# Designing a minibinder against a bacterial transporter

The target was a bacterial transporter, possibly a single domain of it.

Target sequence: MTDPLHGVTLQTIVERLADEYGWEGLAQRVPVRCFQYDPSVQSSLKFLRKTPWARARVEALYVDLVTR

Starting binder: SLELLLSLIERLIRALERSEELREFAAKFAEIVRRIRASGGGGIAEVYAEFSQILTELFRRGQASVEMFDLFESITEVFDELLEEEEEEEEDD

Predicted starting complex, target first:
């Protein structure tokens, strides 16, 4: 019934994952450069908005977090 | 450039062939290489969409190495450059 991504912005997703895992933990799970080097929410959003495979991976990680 | 794109995808294919979990995906990326060569770089947006779909399947099957993620990102950068070039050419039509 409820889509866990419904009404959730990409910014909220990144903020929640960074808060839960830290940037180090996030980079271990999804080793992309924006999580590894000078990580920030803004640089992450820039990369993820234009990179469908990376966004899909990050969204899946968020769904796992909020449904466990 | 198109040559760089092909080179990076071929490196990804070799990395996949070394993986017990992910080697089956090497053939899917080999098909992408053949499409790019046949079209001379035409239809690059559709090729990028397929590249992304294959990666989504790949992430369900196993864990990609750090080397593979670095290649995914480098390949994406070249796709982005090529897509920008296509947009410029379309403005002339």
């Amino acid at each position: 019934m409820t889509d866990p991504l419904h009404g959730v912005t990409l910014q909220t997703i990144v903020e929640r994952l960074a808060d839960e895992y830290g940037w180090e933990g996030l980079a271990q799970r999804v080793p992309v450069r924006c999580f590894q080097y000078d990580p920030s929410v803004q640089s992450s959003l820039k990369f993820l908005r234009k990179t469908p495979w990376a966004r899909a991976r990050v969204e899946a990680l968020y769904v796992d977090l909020v449904t466990r | 450039s198109l040559e760089l794109l092909l080179s990076l995808i071929e490196r990804l294919i070799r990395a996949l062939e070394r993986s017990e979990e992910l080697r089956e995906f090497a053939a899917k990326f080999a098909e992408i290489v053949r499409r790019i060569r046949a079209s001379g770089g035409g239809g690059i947006a559709e090729v990028y969409a397929e590249f992304s779909q294959i990666l989504t399947e790949l992430f369900r099957r196993g864990q990609a190495s750090v080397e593979m993620f670095d290649l995914f990102e480098s390949i994406t950068e070249v796709f982005d450059e090529l897509l920008e070039e296509e947009e410029e050419e379309e403005e002339d039509d």

All structures and binding effects described here were computed, and none was measured.

## 1. Position 74

The first variant changed the binder's serine 74 to aspartate. On helix 4, the serine had hydrogen-bonded to the target's Arg33. The change was predicted to boost binding, and this design became the template. Asp74 formed a salt bridge with Arg33, while the binder's Asp70 gained a backbone hydrogen bond to it. A negative charge probably suited the arginine better than a neutral hydroxyl.

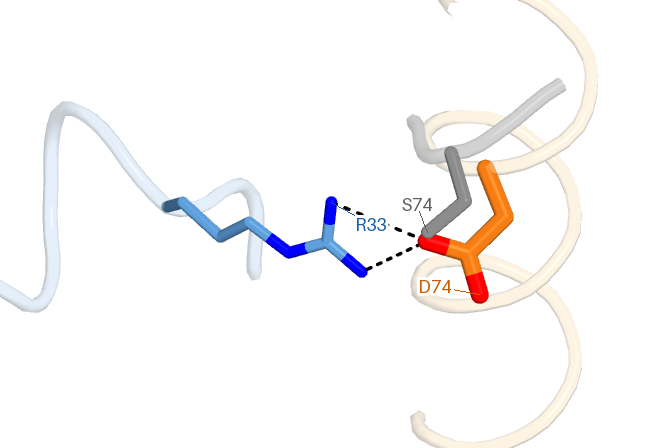
Serine 74 to aspartate beside Arg33, with the old side chain gray, the new one orange and the target blue. Throughout, dashed lines are the polar contacts of just the one model drawn; the text counts only contacts that most of the models share.

## 2. Positions 48, 70, 73 and 74

This variant changed tyrosine 48 to tryptophan, aspartate 70 to histidine, glutamate 73 to arginine and aspartate 74 to threonine. Tyr48, on helix 3, had rested on the target's Pro52. The acids had all engaged its Arg33, with Glu73 also touching Val32, Phe47 and Trp53. The set was expected to reduce affinity sharply. No reliable complex emerged, perhaps because the target's arginine now faced a positive charge instead of those acids.

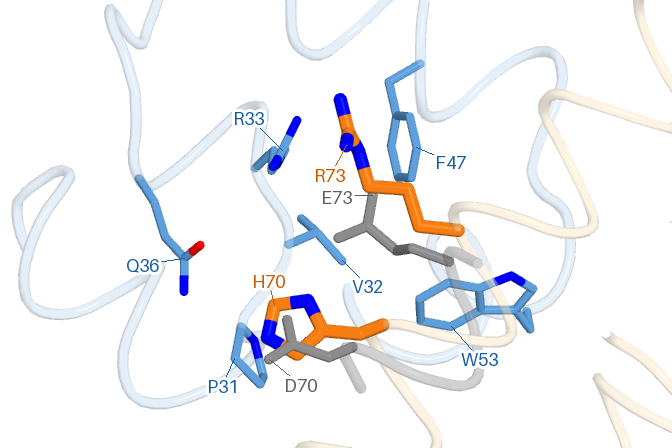
Glutamate 73 to arginine and aspartate 70 to histidine, with the target's Val32, Arg33, Phe47 and Trp53.

## 3. Positions 56, 69, 70 and 72

Threonine 56 went to isoleucine, phenylalanine 69 to tryptophan, aspartate 70 to glutamine and phenylalanine 72 to tryptophan. Thr56 had grazed the target's Ala56, and Asp70 had paired with its Arg33. Both phenylalanines had contacted its Trp53, and Phe69 also Pro31 and Val32. Binding was predicted to diminish greatly. Ile56 and Trp69 touched more of the target, but Gln70 hardly reached Arg33, and the binder's Val66 left the target's Pro31. The extra bulk may have disturbed the fit.

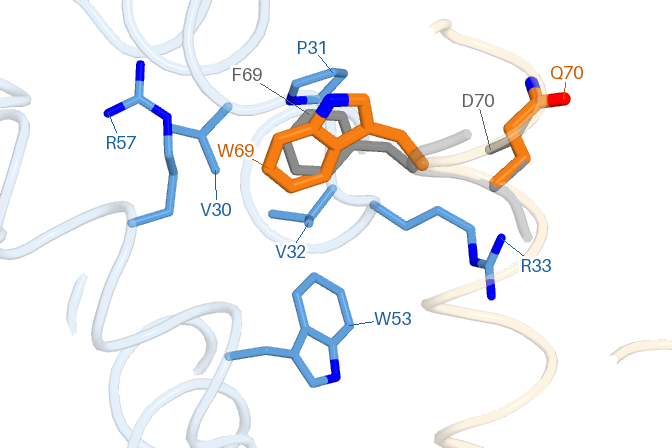
Phenylalanine 69 to tryptophan and aspartate 70 to glutamine, with the target's Pro31, Arg33, Trp53 and Arg57.

## 4. Positions 48, 55, 59 and 72

The changes were tyrosine 48 to arginine, leucine 55 to methionine, phenylalanine 59 to methionine and phenylalanine 72 to tyrosine. Tyr48 had met the target's Pro52, while the others surrounded its Trp53, with Phe59 also reaching Arg57. The combination was predicted to be very harmful. Its placement was uncertain, possibly because flexible methionines and an added hydroxyl made a poorer seat for the tryptophan.

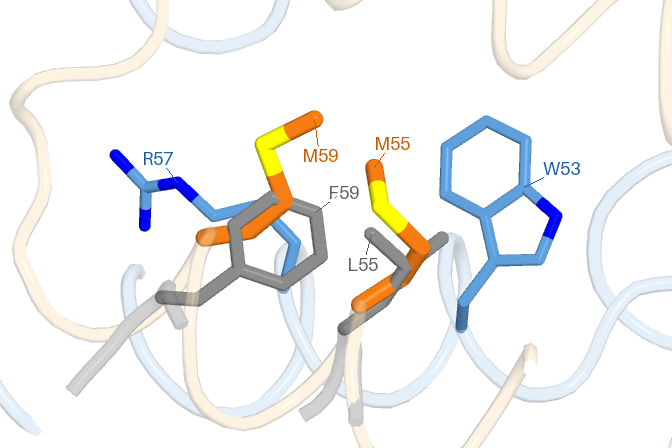
Phenylalanine 59 to methionine and leucine 55 to methionine, overlaid on the template's pose by the target's Trp53 and Arg57.

## 5. Position 73

Glutamate 73 was changed to aspartate. It had lain against the target's Val32, Arg33, Phe47 and Trp53 and hydrogen-bonded to the Arg33 backbone. A large reduction in affinity was expected. Asp73 kept Val32 and Arg33 but lost both aromatic residues. The binder's Val66 also lost the target's Pro31, although Tyr48 gained a hydrogen bond to the target's Lys50 backbone. With charge unchanged, the shorter reach was the likely cause.

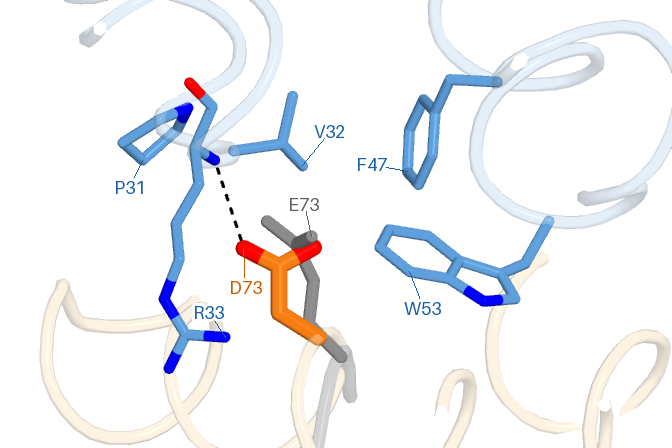
Glutamate 73 to aspartate, with the target's Val32, Arg33, Phe47 and Trp53.

## 6. Positions 59, 72, 73 and 80

This variant combined phenylalanine 59 to histidine, phenylalanine 72 to leucine, glutamate 73 to arginine and aspartate 80 to valine. The first three had all touched the target's Trp53, while Asp80 had brushed its Lys50. The changes were predicted to diminish binding severely, and no dependable arrangement was found. Repulsion from the target's Arg33 and weaker packing on Trp53 were both plausible causes.

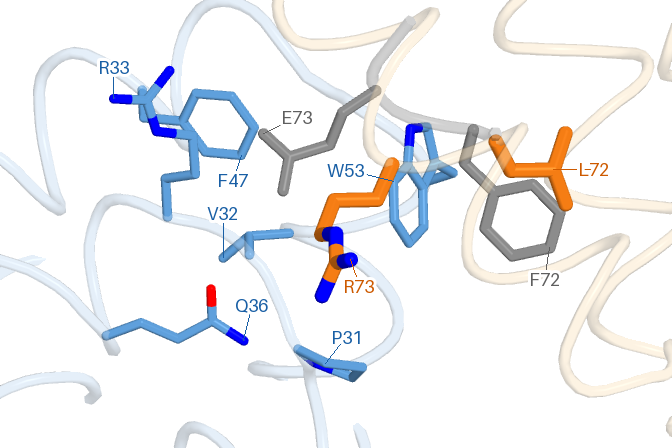
Glutamate 73 to arginine and phenylalanine 72 to leucine, with the target's Arg33, Phe47 and Trp53.

## 7. Position 80

Aspartate 80, which had only skimmed the target's Lys50 from helix 4, was changed to histidine. This was predicted to be harmful. His80 leaned on Lys50 and hydrogen-bonded to its backbone, while a salt bridge to the target's Arg33 passed from the binder's Glu77 to Glu73. The new contacts may not have repaid the loss of negative charge near a lysine.

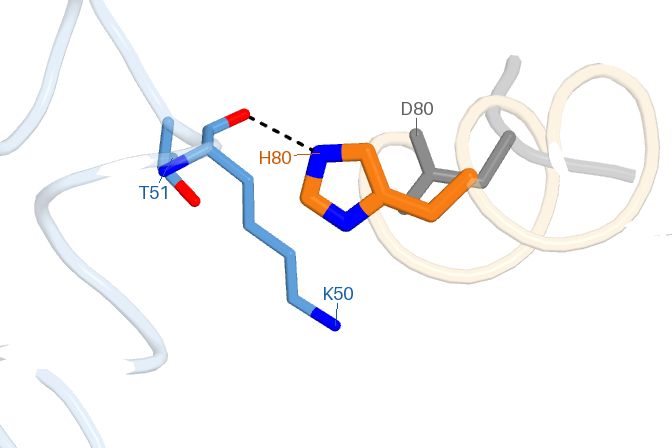
Aspartate 80 to histidine beside the target's Lys50 and Thr51.

## 8. Position 73

Glutamate 73, which had spanned the target's Val32, Arg33, Phe47 and Trp53, was changed to phenylalanine. Affinity was expected to be much reduced. The binder found no convincing position. Despite the aromatic neighbors, a bulky ring probably could not replace a slender side chain that also accepted a backbone hydrogen bond.

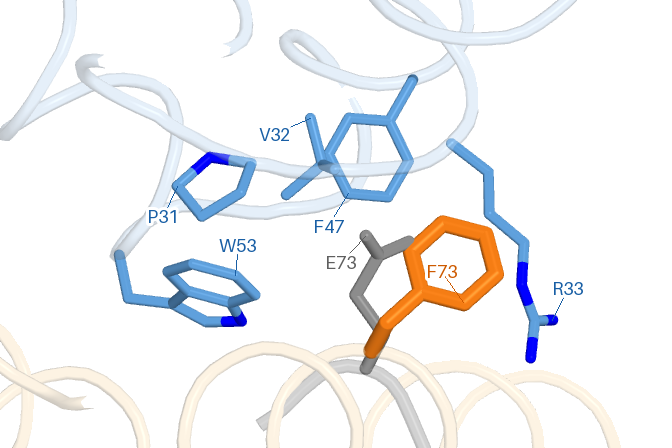
Glutamate 73 to phenylalanine, with the target's Val32, Arg33, Phe47 and Trp53.

## 9. Position 39

Serine 39, on helix 2 and without lasting target contact, was changed to glycine. The change was predicted to be harmless, with no clear gain, and was not kept. Gly39 also stayed clear of the target, which likely explained the indifference.

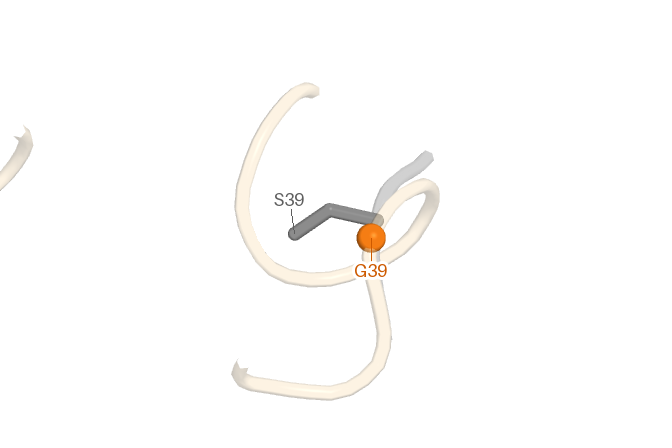
Serine 39 to glycine, with no target residue close enough to draw.

## 10. Positions 48, 63, 73 and 77

Tyrosine 48 went to serine, glutamine 63 to tyrosine, glutamate 73 to tryptophan and glutamate 77 to glutamine. Tyr48 had touched the target's Pro52, Gln63 had grazed its Arg29 from a loop, and both glutamates had engaged its Arg33. The variant was predicted to diminish binding greatly. It gave no trustworthy complex, consistent with the earlier trouble from a ring at 73, though the other changes may have contributed.

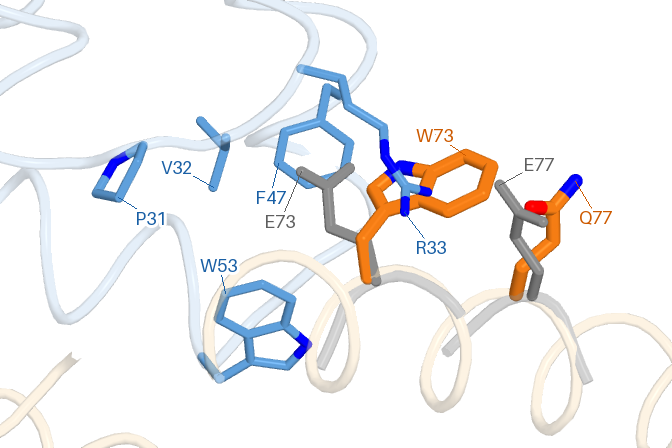
Glutamate 73 to tryptophan and glutamate 77 to glutamine, overlaid on the template's pose near the target's Arg33, Phe47 and Trp53.

## 11. Positions 55, 59, 69 and 74

The changes were leucine 55 to phenylalanine, phenylalanine 59 to alanine, phenylalanine 69 to lysine and aspartate 74 to glutamine. The first three had covered the target's Trp53, and Asp74 had paired with its Arg33. Together they were predicted to be highly harmful. The binding geometry was unresolved, perhaps because both the hydrophobic cover and the charge pairing had been weakened.

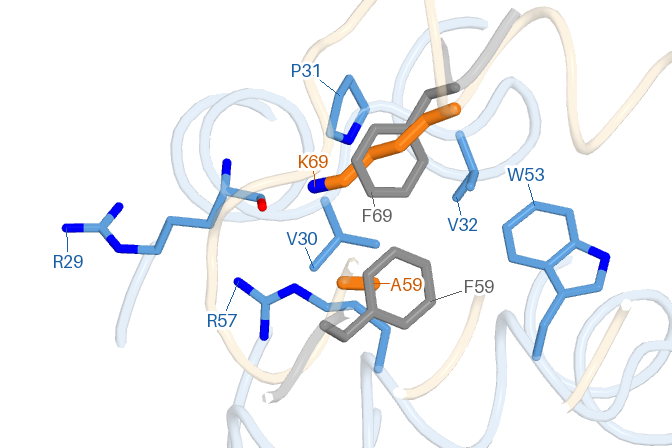
Phenylalanine 69 to lysine and phenylalanine 59 to alanine, overlaid on the template's pose near the target's Pro31, Trp53 and Arg57.

## 12. Position 55

Leucine 55, which had pressed against the target's Trp53 from helix 3, was changed to tyrosine. This was expected to reduce affinity drastically. No reliable complex formed, suggesting that the site could not accommodate a large ring with a polar tip.

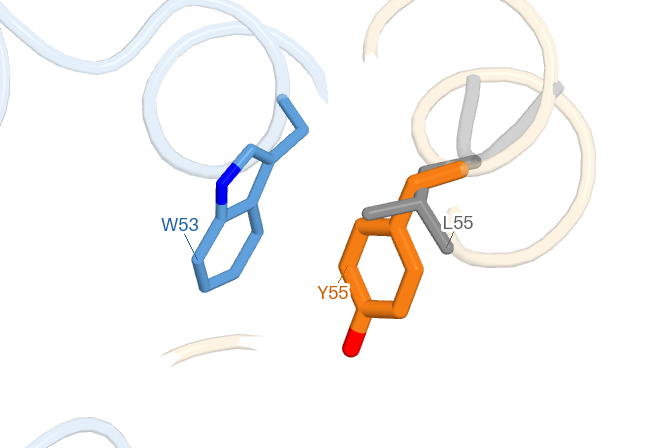
Leucine 55 to tyrosine, overlaid on the template's pose beside the target's Trp53.

## 13. Positions 52, 55, 69 and 76

This variant changed serine 52 to asparagine, leucine 55 to valine, phenylalanine 69 to tyrosine and threonine 76 to serine. Ser52 had grazed the target's Pro52 and Trp53. Leu55 and Phe69 had packed against Trp53, and Thr76 had hydrogen-bonded to it. The set was predicted to enhance affinity and became the new template.

Asn52 settled on the target's Pro52 and hydrogen-bonded to its Trp53 backbone. Tyr69 kept the old ring contacts and added a hydrogen bond to the target's Arg57. Val55 and Ser76 preserved their predecessors' roles, while Tyr48 left Pro52. The added hydrogen bonds may explain the gain, but no change was tested alone.

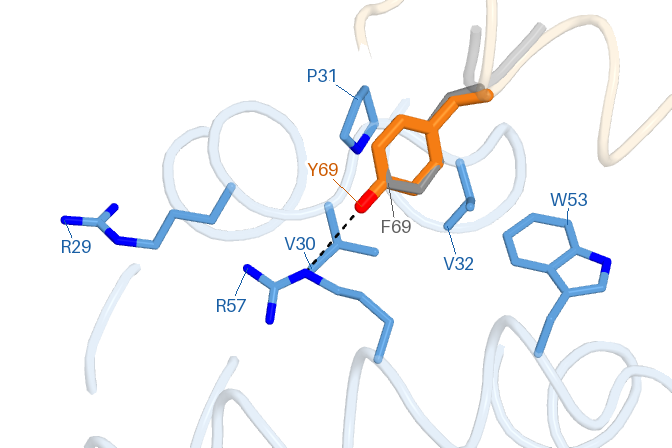
Phenylalanine 69 to tyrosine, with the target's Pro31, Val32, Trp53 and Arg57.

## 14. Positions 51, 72, 73 and 80

Phenylalanine 51 went to tryptophan, phenylalanine 72 to tyrosine, glutamate 73 to asparagine and aspartate 80 to glycine. Phe51 had skimmed the target's Trp53, Phe72 had rested on it, and Asp80 had brushed its Lys50. In this template, Glu73 had also salt-bridged to the target's Arg33. Binding was predicted to diminish steeply. Both new rings touched Trp53, but Asn73 lost the salt bridge and the target's Val32, Phe47 and Trp53, bonding instead to the Pro31 backbone. Shortening position 73 probably contributed again.

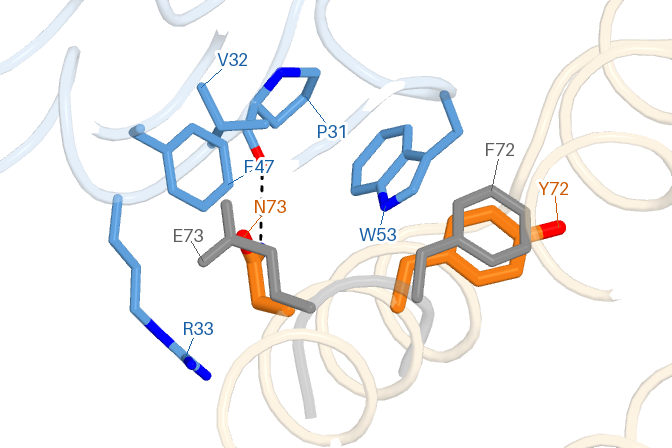
Glutamate 73 to asparagine and phenylalanine 72 to tyrosine, with the target's Pro31, Arg33, Phe47 and Trp53.

## 15. Positions 69, 70, 73 and 77

The changes were tyrosine 69 to histidine, aspartate 70 to glutamate, glutamate 73 to aspartate and glutamate 77 to lysine. Tyr69 had spanned the target's Pro31, Val32, Trp53 and Arg57, and each acid had paired with its Arg33. The variant was predicted to be very harmful and could not be placed with confidence. A lysine facing Arg33 may have compounded the shorter reach at 73.

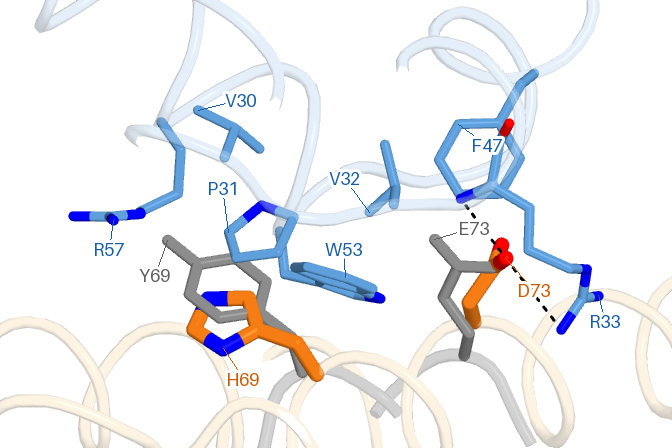
Glutamate 73 to aspartate and tyrosine 69 to histidine, with the target's Arg33, Phe47, Trp53 and Arg57.

## 16. Positions 51, 52, 59 and 72

This variant combined phenylalanine 51 to serine, asparagine 52 to threonine, phenylalanine 59 to leucine and phenylalanine 72 to tyrosine. All had touched the target's Trp53, Phe51 only lightly. Affinity was expected to be greatly reduced. Ser51 made no steady contact, Thr52 lost the backbone hydrogen bond and the target's Pro52, and Leu59 no longer reached its Arg57. Tyr72 stayed on Trp53, but the surrounding fit had probably loosened.

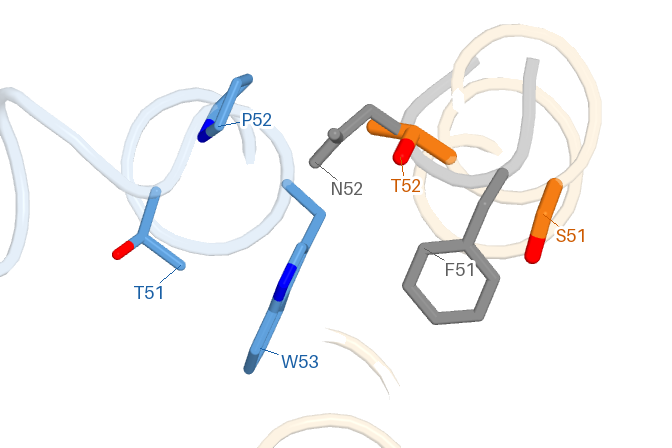
Asparagine 52 to threonine and phenylalanine 51 to serine, with the target's Thr51, Pro52 and Trp53.

## 17. Position 73

Glutamate 73 to aspartate was tried alone on the newer template, where the glutamate had touched the target's Val32, Arg33, Phe47 and Trp53. It was again predicted to diminish binding sharply. Asp73 kept every interaction with Arg33, including the salt bridge, but lost the hydrophobic partners. The right charge was apparently not enough without glutamate's length.

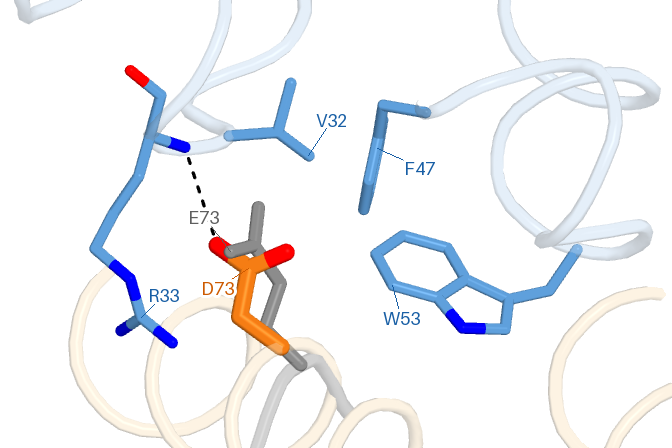
Glutamate 73 to aspartate, with the target's Val32, Arg33, Phe47 and Trp53.

## 18. Positions 48, 55, 66 and 69

Tyrosine 48 went to methionine, valine 55 to isoleucine, valine 66 to arginine and tyrosine 69 to phenylalanine. On the target, Tyr48 had grazed Lys50, Val55 had met Trp53, Val66 had met Pro31, and Tyr69 had hydrogen-bonded to Arg57. The set was predicted to be harmful. The first three positions kept their partners, but Phe69 lost Arg57 and Val32, and the binder's Asn52 lost its backbone hydrogen bond. This supported a role for those hydrogen bonds without isolating either.

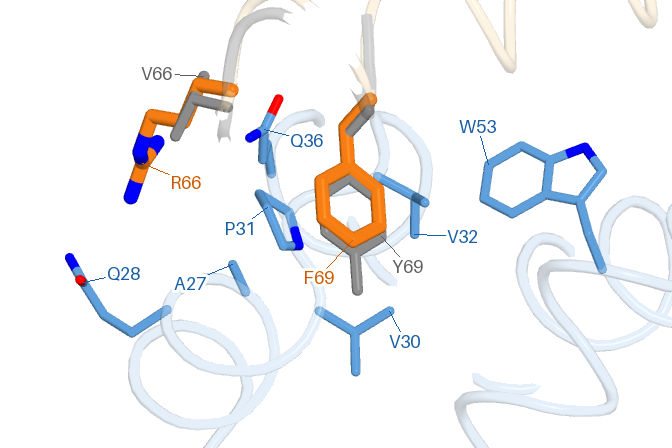
Tyrosine 69 to phenylalanine and valine 66 to arginine, with the target's Pro31, Val32 and Trp53.

## What the predictions favored

Variant 13 was the best design, carrying Asn52, Val55, Tyr69, Asp74 and Ser76. It was expected to enhance affinity greatly over the starting binder, and its interface was modelled with confidence.

Final binder: SLELLLSLIERLIRALERSEELREFAAKFAEIVRRIRASGGGGIAEVYAEFNQIVTELFRRGQASVEMYDLFEDISEVFDELLEEEEEEEEDD

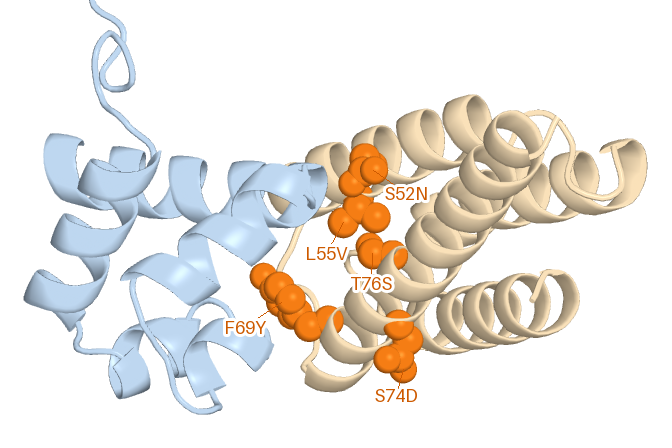
The final complex, with the target pale blue, the binder pale orange and side chains that differ from the start as orange spheres.

The predictions favored acids around the target's Arg33, supplied by the binder's Asp70, Glu73, Asp74 and Glu77. Position 73 needed glutamate, whose length also reached the target's Val32, Phe47 and Trp53.

Around the target's Trp53, they favored a compact aliphatic residue at binder position 55, phenylalanines at 59 and 72, and a small hydroxyl at 76. Asn52 and Tyr69 added hydrogen bonds at the edges, while Val66 covered the target's Pro31. Most of these preferences rested on combined changes.

The clearest things to avoid were aspartate or phenylalanine at 73, tyrosine at 55 and, less severely, histidine at 80. Positive charges facing the target's Arg33 also appeared unfavorable, and extra contacts alone did not ensure better predicted binding.